Student: The target is the manganese transport regulator from Candidatus Verstraetearchaeota: MCFHMSYREHKNPEDYLEFIYLNSEESSKGLVKIKEISGALGVFPSTVTEMMQRLSEKGLVIRVDYEGVRLTETGRATAKAVLSRHRILECFFYQYLGMAPEEVSDEICGIEHHISERVLARLYEKLGRPKYCPHGKPIPMAHQEG

The starting antibody Fv is: VH: QVQLQESGPGLVKPSETLSLTCTVSGFDFSGNNVHWVRQAPGKGLEWLGVIFNVGLAHYNTPFTSRLTISVDTSKNQFSLKLSSVTAADTAVYYCARFNFNRDSHWGQGTLVTVSS VL: EIVLTQSPDFQSVTPKEKVTITCRASQSVGPLLHWYQQKPDQSPKLLIKHAKDLLSGIPSRFSGSGSGTDFTLTINSLEAEDAATYYCQQRYSYPFTFGQGTKLEIK

Here is the predicted structure of the unmutated complex.
Amino acid sequence: MCFHMSYREHKNPEDYLEFIYLNSEESSKGLVKIKEISGALGVFPSTVTEMMQRLSEKGLVIRVDYEGVRLTETGRATAKAVLSRHRILECFFYQYLGMAPEEVSDEICGIEHHISERVLARLYEKLGRPKYCPHGKPIPMAHQEG
Amino acid sequence: QVQLQESGPGLVKPSETLSLTCTVSGFDFSGNNVHWVRQAPGKGLEWLGVIFNVGLAHYNTPFTSRLTISVDTSKNQFSLKLSSVTAADTAVYYCARFNFNRDSHWGQGTLVTVSS
Amino acid sequence: EIVLTQSPDFQSVTPKEKVTITCRASQSVGPLLHWYQQKPDQSPKLLIKHAKDLLSGIPSRFSGSGSGTDFTLTINSLEAEDAATYYCQQRYSYPFTFGQGTKLEIK
């Protein structure tokens, strides 16, 4: 996953949404703490706080004083789309290039923020609309109706 | 549609090198992978390895010292070489294309007998 | 290496009966377990991908279940043409591995 980079790197806003999505299922209130995000993404807590404010202004997260952040419904949908791009790209590298997700994590993390929905749809169809990534994790867009 | 065909000698002497070619055709060849699987008479399927047409290969652990899988993309041909063969290497050898999310495609298989 | 153990090794069955074949993995493979049918003198044919997903053209009497380590192939109302050897395969990690096979014969 895109979460294992050094502290001093800037992170795409979508990386924050993806992390919150993946870790909100483990909280009783769907909350993720600033410290958890900071540690996982390798960015300073002040940078996380600034990003959460920006995402809140866009209607993607809700800041809960003293407890953390959670996704709005729009934020959750955005995070699912990001995760779908990530996992579809993993399928591509695995199927056509024989490269495991671990080998191409940095490349996927770079590409996933820049691939358009139109291009992704063509890739998804070429792959046969996979339901799972190479490690057996669900691809959210394949499971929207079931 | 994807078709695979194994070819090579049916008889190989002990200690020599078994050499097979898999020729692949069909619209979905670009970015292809070819797996090699063998089946000794009356026995089960044994995965030997895979190569992708970019040249990346993975081998089953017992074969890493004896097995080489290669590709010639200009001819849509994949090759298997197994050195220092014994009677235990007698088997039907298949080449196959596995797809993560679609059907698999298999050649018809070719019997290779290792005998003096 | 992930070892797959099938049960039974052999089964003789009457047409129209239900047949169950199991596959147990030595470690979790999630849903990445596949089932093949191989008839005498033929290449293996993929029946089910990802534990449960029937391939196009495979009769609906075939079904798969399971995830993780325990998987089942079921044939509801066996037909004579189903006499074959059945293999499970994991594609979770290299090296890919097959189960030892289950031979199905018609009484």
């Amino acid at each position: 996953m895109c979460f294992h980079m050094s502290y001093r790197e800037h992170k795409n806003p979508e990386d924050y949404l993806e992390f919150i999505y993946l870790n909100s299922e483990e909280s009783s209130k769907g909350l993720v703490k600033i410290k958890e995000i900071s540690g996982a993404l390798g960015v300073f807590p002040s940078t996380v706080t600034e990003m959460m404010q920006r995402l809140s202004e866009k209607g993607l997260v809700i800041r809960v004083d003293y407890e953390g952040v959670r996704l709005t419904e729009t934020g959750r949908a955005t995070a699912k789309a990001v995760l779908s791009r990530h996992r579809i790209l993993e399928c591509f590298f695995y199927q056509y290039l024989g490269m495991a997700p671990e080998e191409v994590s940095d490349e996927i993390c770079g590409i996933e923020h820049h691939i358009s929905e139109r291009v992704l749809a063509r890739l998804y169809e070429k792959l046969g609309r996979p339901k799972y990534c190479p490690h057996g994790k669900p691809i959210p867009m394949a499971h929207q109706e079931g | 549609q994807v078709q695979l065909q194994e070819s090579g000698p049916g008889l190989v002497k002990p200690s020599e090198t078994l050499s097979l070619t898999c020729t692949v055709s069909g619209f979905d060849f670009s970015g292809n992978n070819v797996h090699w699987v063998r089946q000794a008479p009356g026995k089960g399927l044994e995965w030997l390895g895979v190569i992708f047409n970019v040249g990346l290969a993975h081998y089953n652990t017992p074969f890493t010292s004896r097995l080489t899988i290669s590709v010639d993309t200009s001819k849509n041909q994949f090759s298997l070489k197994l050195s220092s063969v014994t009677a235990a290497d007698t088997a039907v050898y298949y080449c196959a294309r596995f797809n993560f999310n679609r059907d698999s495609h298999w050649g018809q298989g070719t019997l290779v007998t290792v005998s003096s | 290496e992930i070892v797959l153990t099938q049960s039974p090794d052999f089964q003789s069955v009457t047409p129209k009966e239900k047949v169950t074949i199991t596959c147990r993995a030595s470690q979790s493979v999630g849903p990445l377990l596949h089932w093949y049918q191989q008839k005498p003198d033929q290449s293996p044919k993929l029946l089910i991908k990802h534990a449960k997903d029937l391939l196009s053209g495979i009769p609906s009497r075939f079904s798969g279940s399971g995830s993780g380590t325990d998987f089942t192939l079921t044939i509801n109302s066996l037909e004579a043409e189903d006499a074959a050897t059945y293999y499970c395969q994991q594609r979770y990690s290299y090296p890919f591995t097959f189960g030892q096979g289950t031979k199905l014969e018609i009484k």

Tutor: All the structures and binding outcomes here are computed, not measured.

Student: Numbering each chain sequentially, with H: for heavy, L: for light and no prefix for the target, is binding preserved in the H:F100Y, L:Y92Q variant?

Tutor: No, predicted binding is greatly reduced. H:Phe100 nestles among Cys91, Tyr94, Pro130, Tyr132, Cys133 and Pro134, while L:Tyr92 rests on His135. The variant has no reliable pose. An added hydroxyl may not suit that largely nonpolar pocket, but either substitution could be responsible.

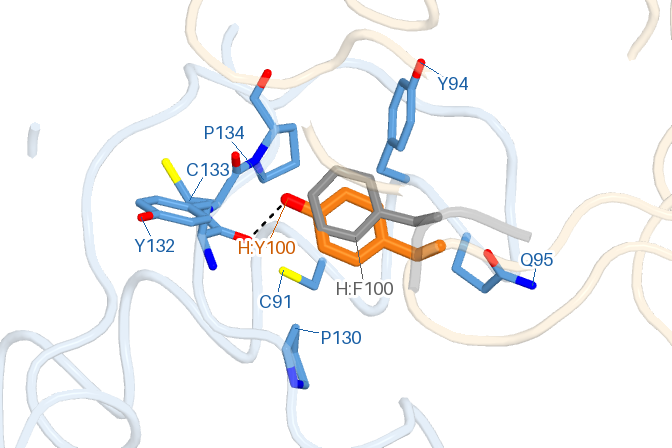
H:F100Y near Cys91, Tyr94 and Pro134, with the old side chain gray, the new one orange and target residues blue. Dashes in these pictures mark polar contacts in a single prediction; only those that persist from model to model count as bonds in the text.

Student: If the incumbent, still our starting design, acquires H:V54Y and L:Y94L, which way does binding move?

Tutor: Sharply downward, by prediction. H:Val54 only grazes Leu97, and L:Tyr94 only grazes the target's Tyr94. The variant cannot be placed with confidence, and such faint contacts don't explain the loss.

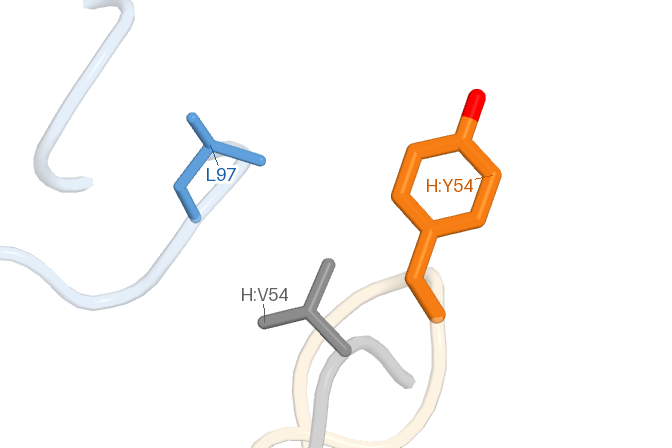
H:V54Y beside the target's Leu97.

Student: Does H:G31Y with H:F52L improve binding, or is it a liability?

Tutor: It's a major predicted liability. H:Gly31 brushes Gln95 and Tyr96, and H:Phe52 lies against Leu97 and Gly98. No dependable pose emerges afterward, so crowding by the tyrosine and loss of the phenyl ring both remain possible causes.

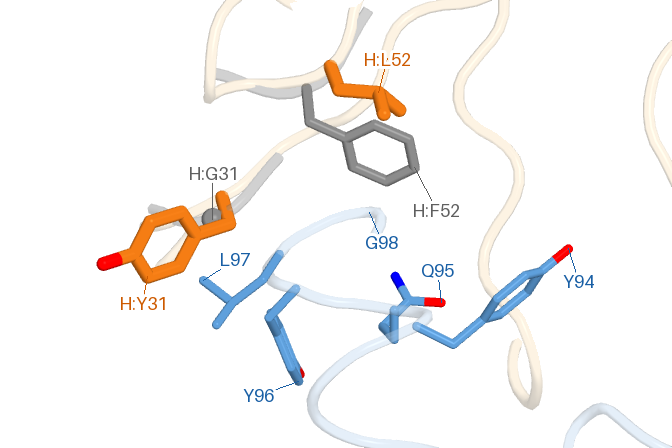
H:G31Y and H:F52L along target residues Tyr94 to Gly98.

Student: Would H:F52L alone bind weaker than the incumbent, or stronger?

Tutor: Far weaker, the prediction says, again without a trustworthy pose. Leucine is hydrophobic too, so the Leu97 and Gly98 surface probably needs the ring's breadth. Glycine leaves its backbone exposed, offering a good seat for a flat aromatic face.

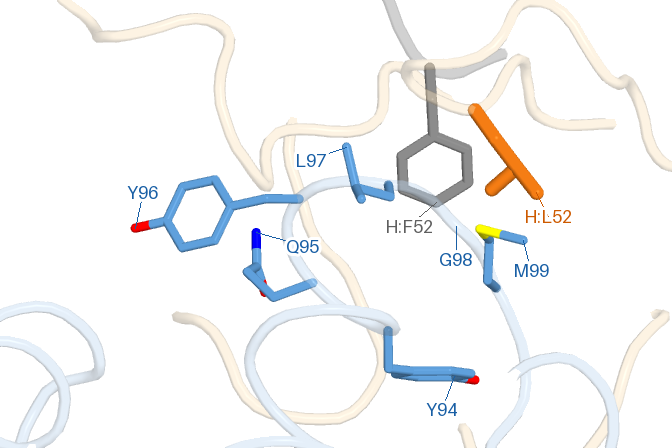
H:F52L laid onto the earlier design's pose, beside Tyr94 to Met99.

Student: Tell me what L:L32T with L:F96W does to affinity.

Tutor: It raises predicted affinity, and both enter the incumbent. L:Phe96 hardly reaches Tyr94, whereas tryptophan, whose ring carries an NH donor, hydrogen bonds to it. L:Leu32 leans on Gly136; the smaller threonine just skims Pro134, His135 and Gly136. New backbone hydrogen bonds also link H:Phe29 to Tyr96, and H:Ser30 and H:Phe98 to Gln95. This trial cannot divide the credit.

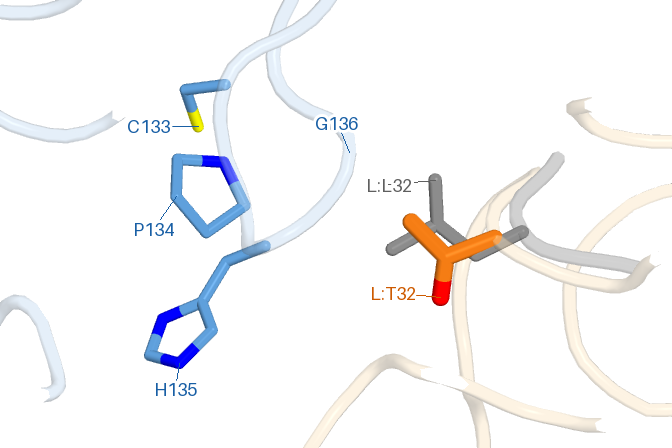
L:L32T near Pro134, His135 and Gly136.

Student: Is binding preserved when H:F52L and L:Y92F are added?

Tutor: No, it's predicted to fall steeply, with no reliable placement. In this incumbent H:Phe52 covers Tyr96, Leu97 and Gly98, and L:Tyr92 meets His135. The leucine is the likelier culprit, given its earlier effect alone.

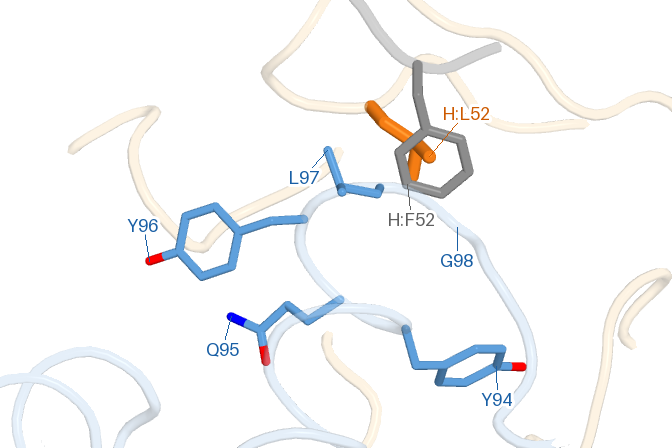
H:F52L beside Tyr96, Leu97 and Gly98.

Student: Suppose the incumbent acquires H:N99W. Where does binding go?

Tutor: Upward, by prediction, and the substitution is kept. Asparagine scarcely touches Gln95, while tryptophan spreads over Gln95, Tyr96 and Leu127, plausibly filling unused space. Packing also appears between H:Phe52 and Gln95, H:Val54 and Leu97, and H:Phe100 and Tyr94. That apparently outweighs losing the H:Phe29 and H:Ser30 hydrogen bonds and H:Phe100's contact with Pro130.

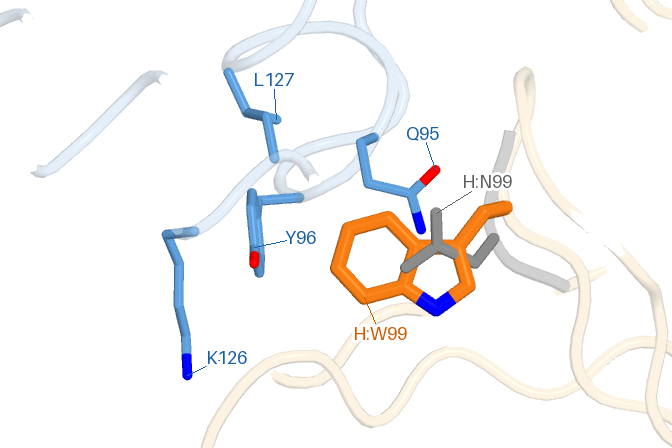
H:N99W among Gln95, Tyr96, Lys126 and Leu127.

Student: Is L:R91T with L:Y92F an improvement or a liability?

Tutor: A liability for predicted binding. Both positions keep their backbone hydrogen bonds to Tyr94, and the ring stays on His135. Elsewhere, H:Phe100 loses its backbone bond to Gln95, although H:Asn101 gains contacts with Arg129 and Pro130. That shift may matter, but the local contacts don't explain the decline.

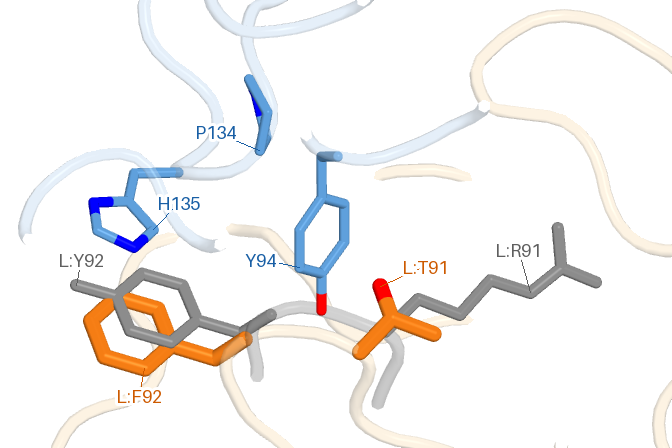
L:R91T and L:Y92F near Tyr94, Pro134 and His135.

Student: Would L:Y92F by itself bind weaker or stronger?

Tutor: Probably neither; predicted binding is roughly equal, so the incumbent stays. Phenylalanine retains the backbone bond to Tyr94 and the packing against His135. The hydroxyl seems dispensable, which points to L:R91T in the previous trial.

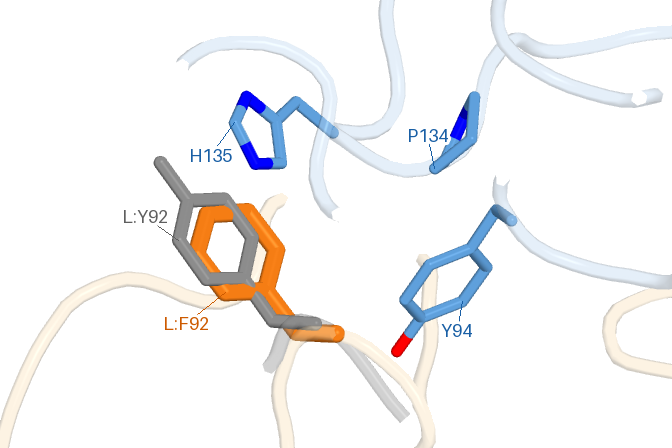
L:Y92F beside Tyr94, Pro134 and His135.

Student: What do H:F52L and H:L56Y together do to affinity?

Tutor: They lower predicted affinity greatly. H:Leu52 still reaches Leu97 and Gly98 but gives up the ring's contacts with Gln95 and Tyr96. H:Leu56 sits against Gly98, whereas its tyrosine replacement finds no lasting contact. A nearby aromatic evidently doesn't make up for the missing one.

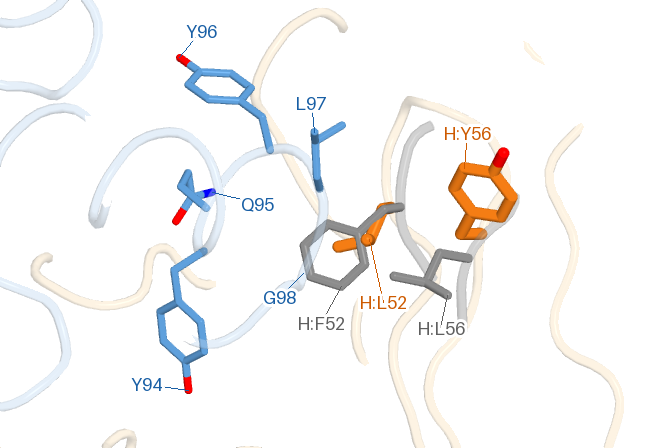
H:F52L and H:L56Y along Tyr94 to Gly98.

Student: Is binding preserved in the H:G31I, L:Y92H variant?

Tutor: No, it's expected to be much reduced. Histidine keeps the tyrosine's contacts with Tyr94 and His135. Isoleucine loses glycine's faint touch on Tyr96, while H:Phe52 comes off Gln95 and H:Trp99 off Leu127. A branched side chain may disturb the heavy-chain loops, though neither substitution is isolated.

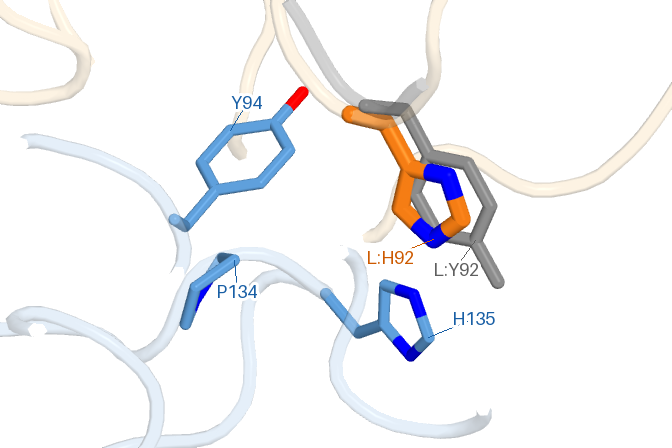
L:Y92H near Tyr94, Pro134 and His135.

Student: If the incumbent takes on L:Y92F and L:W96F, which direction does binding move?

Tutor: Far downward, in the prediction. L:Phe92 preserves the tyrosine's contacts, but reverting L:Trp96 removes its hydrogen bond to Tyr94. H:Phe100 shifts its packing from Tyr94 and Gln95 to Pro130, Tyr132 and Cys133, and H:Trp99 leaves Leu127. Since L:Y92F alone is neutral, losing the tryptophan is the likely cause.

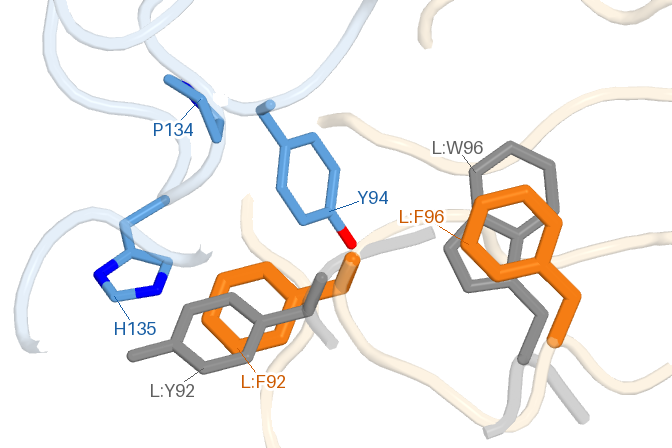
L:Y92F and L:W96F around Tyr94, Pro134 and His135.

Student: Does H:R102E improve binding, or is it a liability?

Tutor: Neither; it's predicted to be neutral and isn't kept. Arginine hydrogen bonds to the backbones of Lys126 and Leu127. Glutamate makes no persistent contact, while H:Asn101 gains a bond to Tyr132's backbone. The arginine's bonds may be worth little, or the new one may compensate.

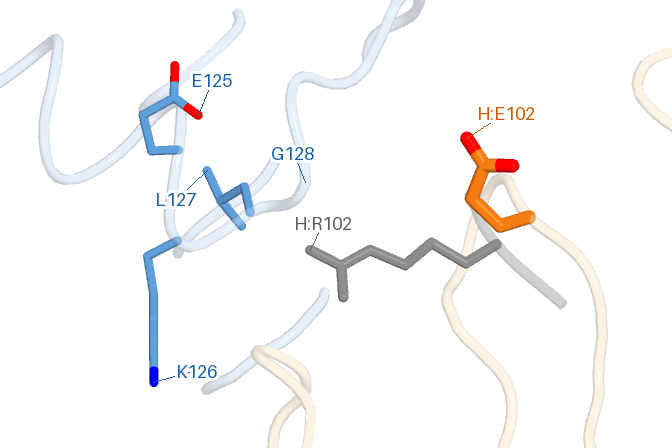
H:R102E beside Glu125 to Gly128.

Student: Would H:F52M with L:T32S bind weaker than the incumbent, or stronger?

Tutor: Weaker, as modelled. Methionine holds Tyr96, Leu97 and Gly98 but misses Gln95, and serine loses threonine's light touch on Pro134 through Gly136. H:His58 replaces H:Leu56 in packing against Gly98, H:Phe98 loses its bond to Gln95, and L:His50 leaves Tyr132. Either substitution could be loosening the fit.

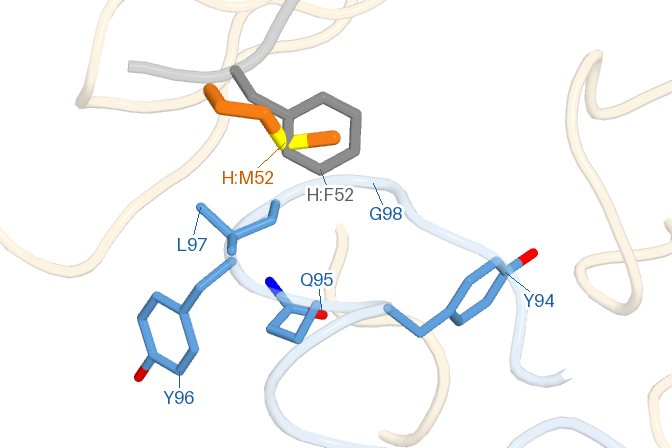
H:F52M along Tyr94 to Gly98.

Student: Tell me what H:N101D with L:Y92F does to affinity.

Tutor: It raises computed affinity, and both join the incumbent. L:Phe92 keeps the contacts with Tyr94 and His135. Aspartate gives up asparagine's hydrogen bond to the Leu127 backbone and merely brushes Pro130 and Lys131. With L:Y92F neutral alone, H:N101D probably supplies the gain. Attraction to the positive Lys131 is conceivable, but no salt bridge appears, so the contacts leave it unexplained.

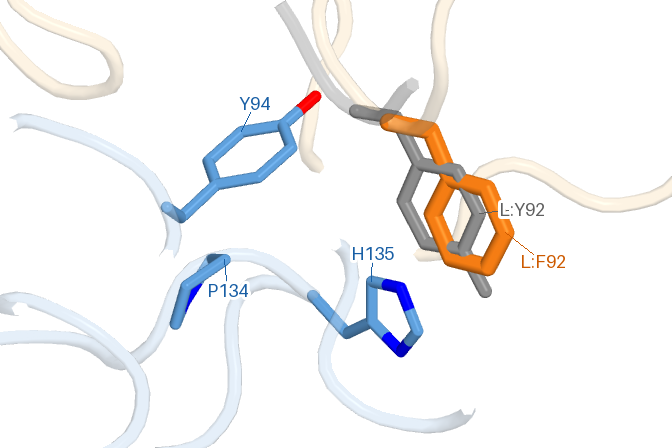
L:Y92F with Tyr94, Pro134 and His135.

Student: Is binding preserved with H:F52Q and H:R102M?

Tutor: No, predicted binding drops heavily, and no credible pose remains. H:Phe52 spans Gln95 to Gly98, and H:Arg102 bonds to Leu127's backbone. Since glutamate can replace that arginine, suspicion falls mainly on trading the ring for polar glutamine.

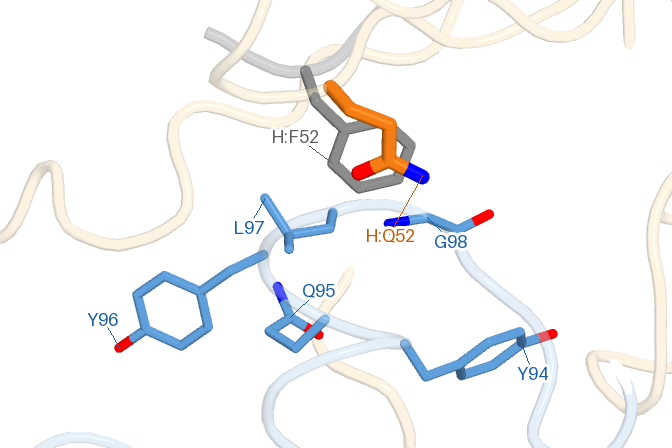
H:F52Q laid onto the earlier design's pose, beside Tyr94 to Gly98.

Student: Were the incumbent to acquire H:H58Q, where would binding move?

Tutor: Probably nowhere; the prediction stays flat, and the incumbent stands. Glutamine, also a donor, preserves histidine's hydrogen bond to the Gly98 backbone. H:Leu56 loses its packing there at no evident cost.

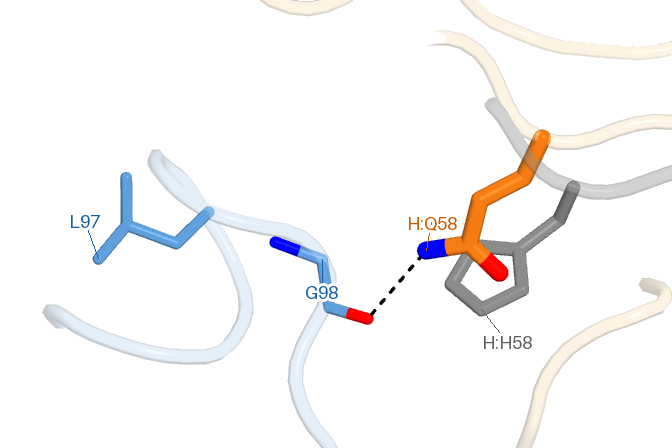
H:H58Q beside Leu97 and Gly98.

Student: Which design comes out best overall?

Tutor: The one carrying H:N99W, H:N101D, L:L32T, L:Y92F and L:F96W. It has a confidently modelled interface and is predicted to bind far better than the start: VH: QVQLQESGPGLVKPSETLSLTCTVSGFDFSGNNVHWVRQAPGKGLEWLGVIFNVGLAHYNTPFTSRLTISVDTSKNQFSLKLSSVTAADTAVYYCARFWFDRDSHWGQGTLVTVSS VL: EIVLTQSPDFQSVTPKEKVTITCRASQSVGPTLHWYQQKPDQSPKLLIKHAKDLLSGIPSRFSGSGSGTDFTLTINSLEAEDAATYYCQQRFSYPWTFGQGTKLEIK

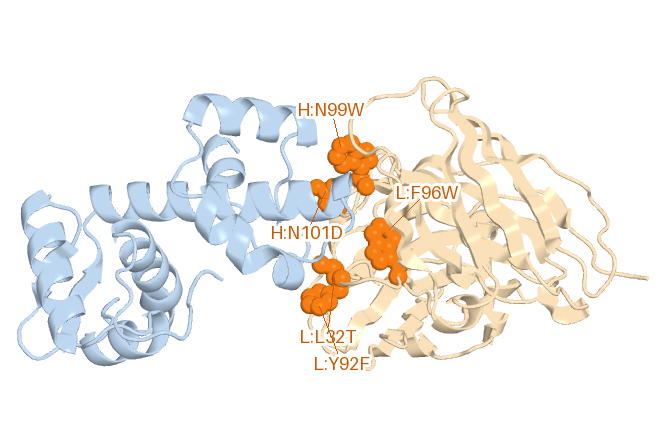
The whole final complex, with the target pale blue, the binder pale orange and side chains that differ from the start as orange spheres.

Student: What does this target want from a binder?

Tutor: The predictions favor aromatic side chains gathered around the target's Tyr94 to Gly98 stretch. H:Phe52 covers Gln95 to Gly98, H:Trp99 bridges Gln95 and Leu127, and H:Phe100 sits among Cys91, Tyr94, Gln95, Cys133 and Pro134. L:Trp96 adds a hydrogen bond to Tyr94. Backbone bonds fasten H:Phe98 and H:Phe100 to Gln95, and L:Arg91 and L:Phe92 to Tyr94.

Around that core, they accept tyrosine or phenylalanine at L:92, histidine or glutamine at H:58, and even a charge reversal at H:102, and they appear to prefer aspartate at H:101.

Above all, they argue against replacing H:Phe52 or reverting L:Trp96. Bulky residues at H:31, tyrosine at H:54, H:56 or H:100, threonine at L:91 and leucine at L:94 also warrant caution, although that evidence comes only from paired substitutions.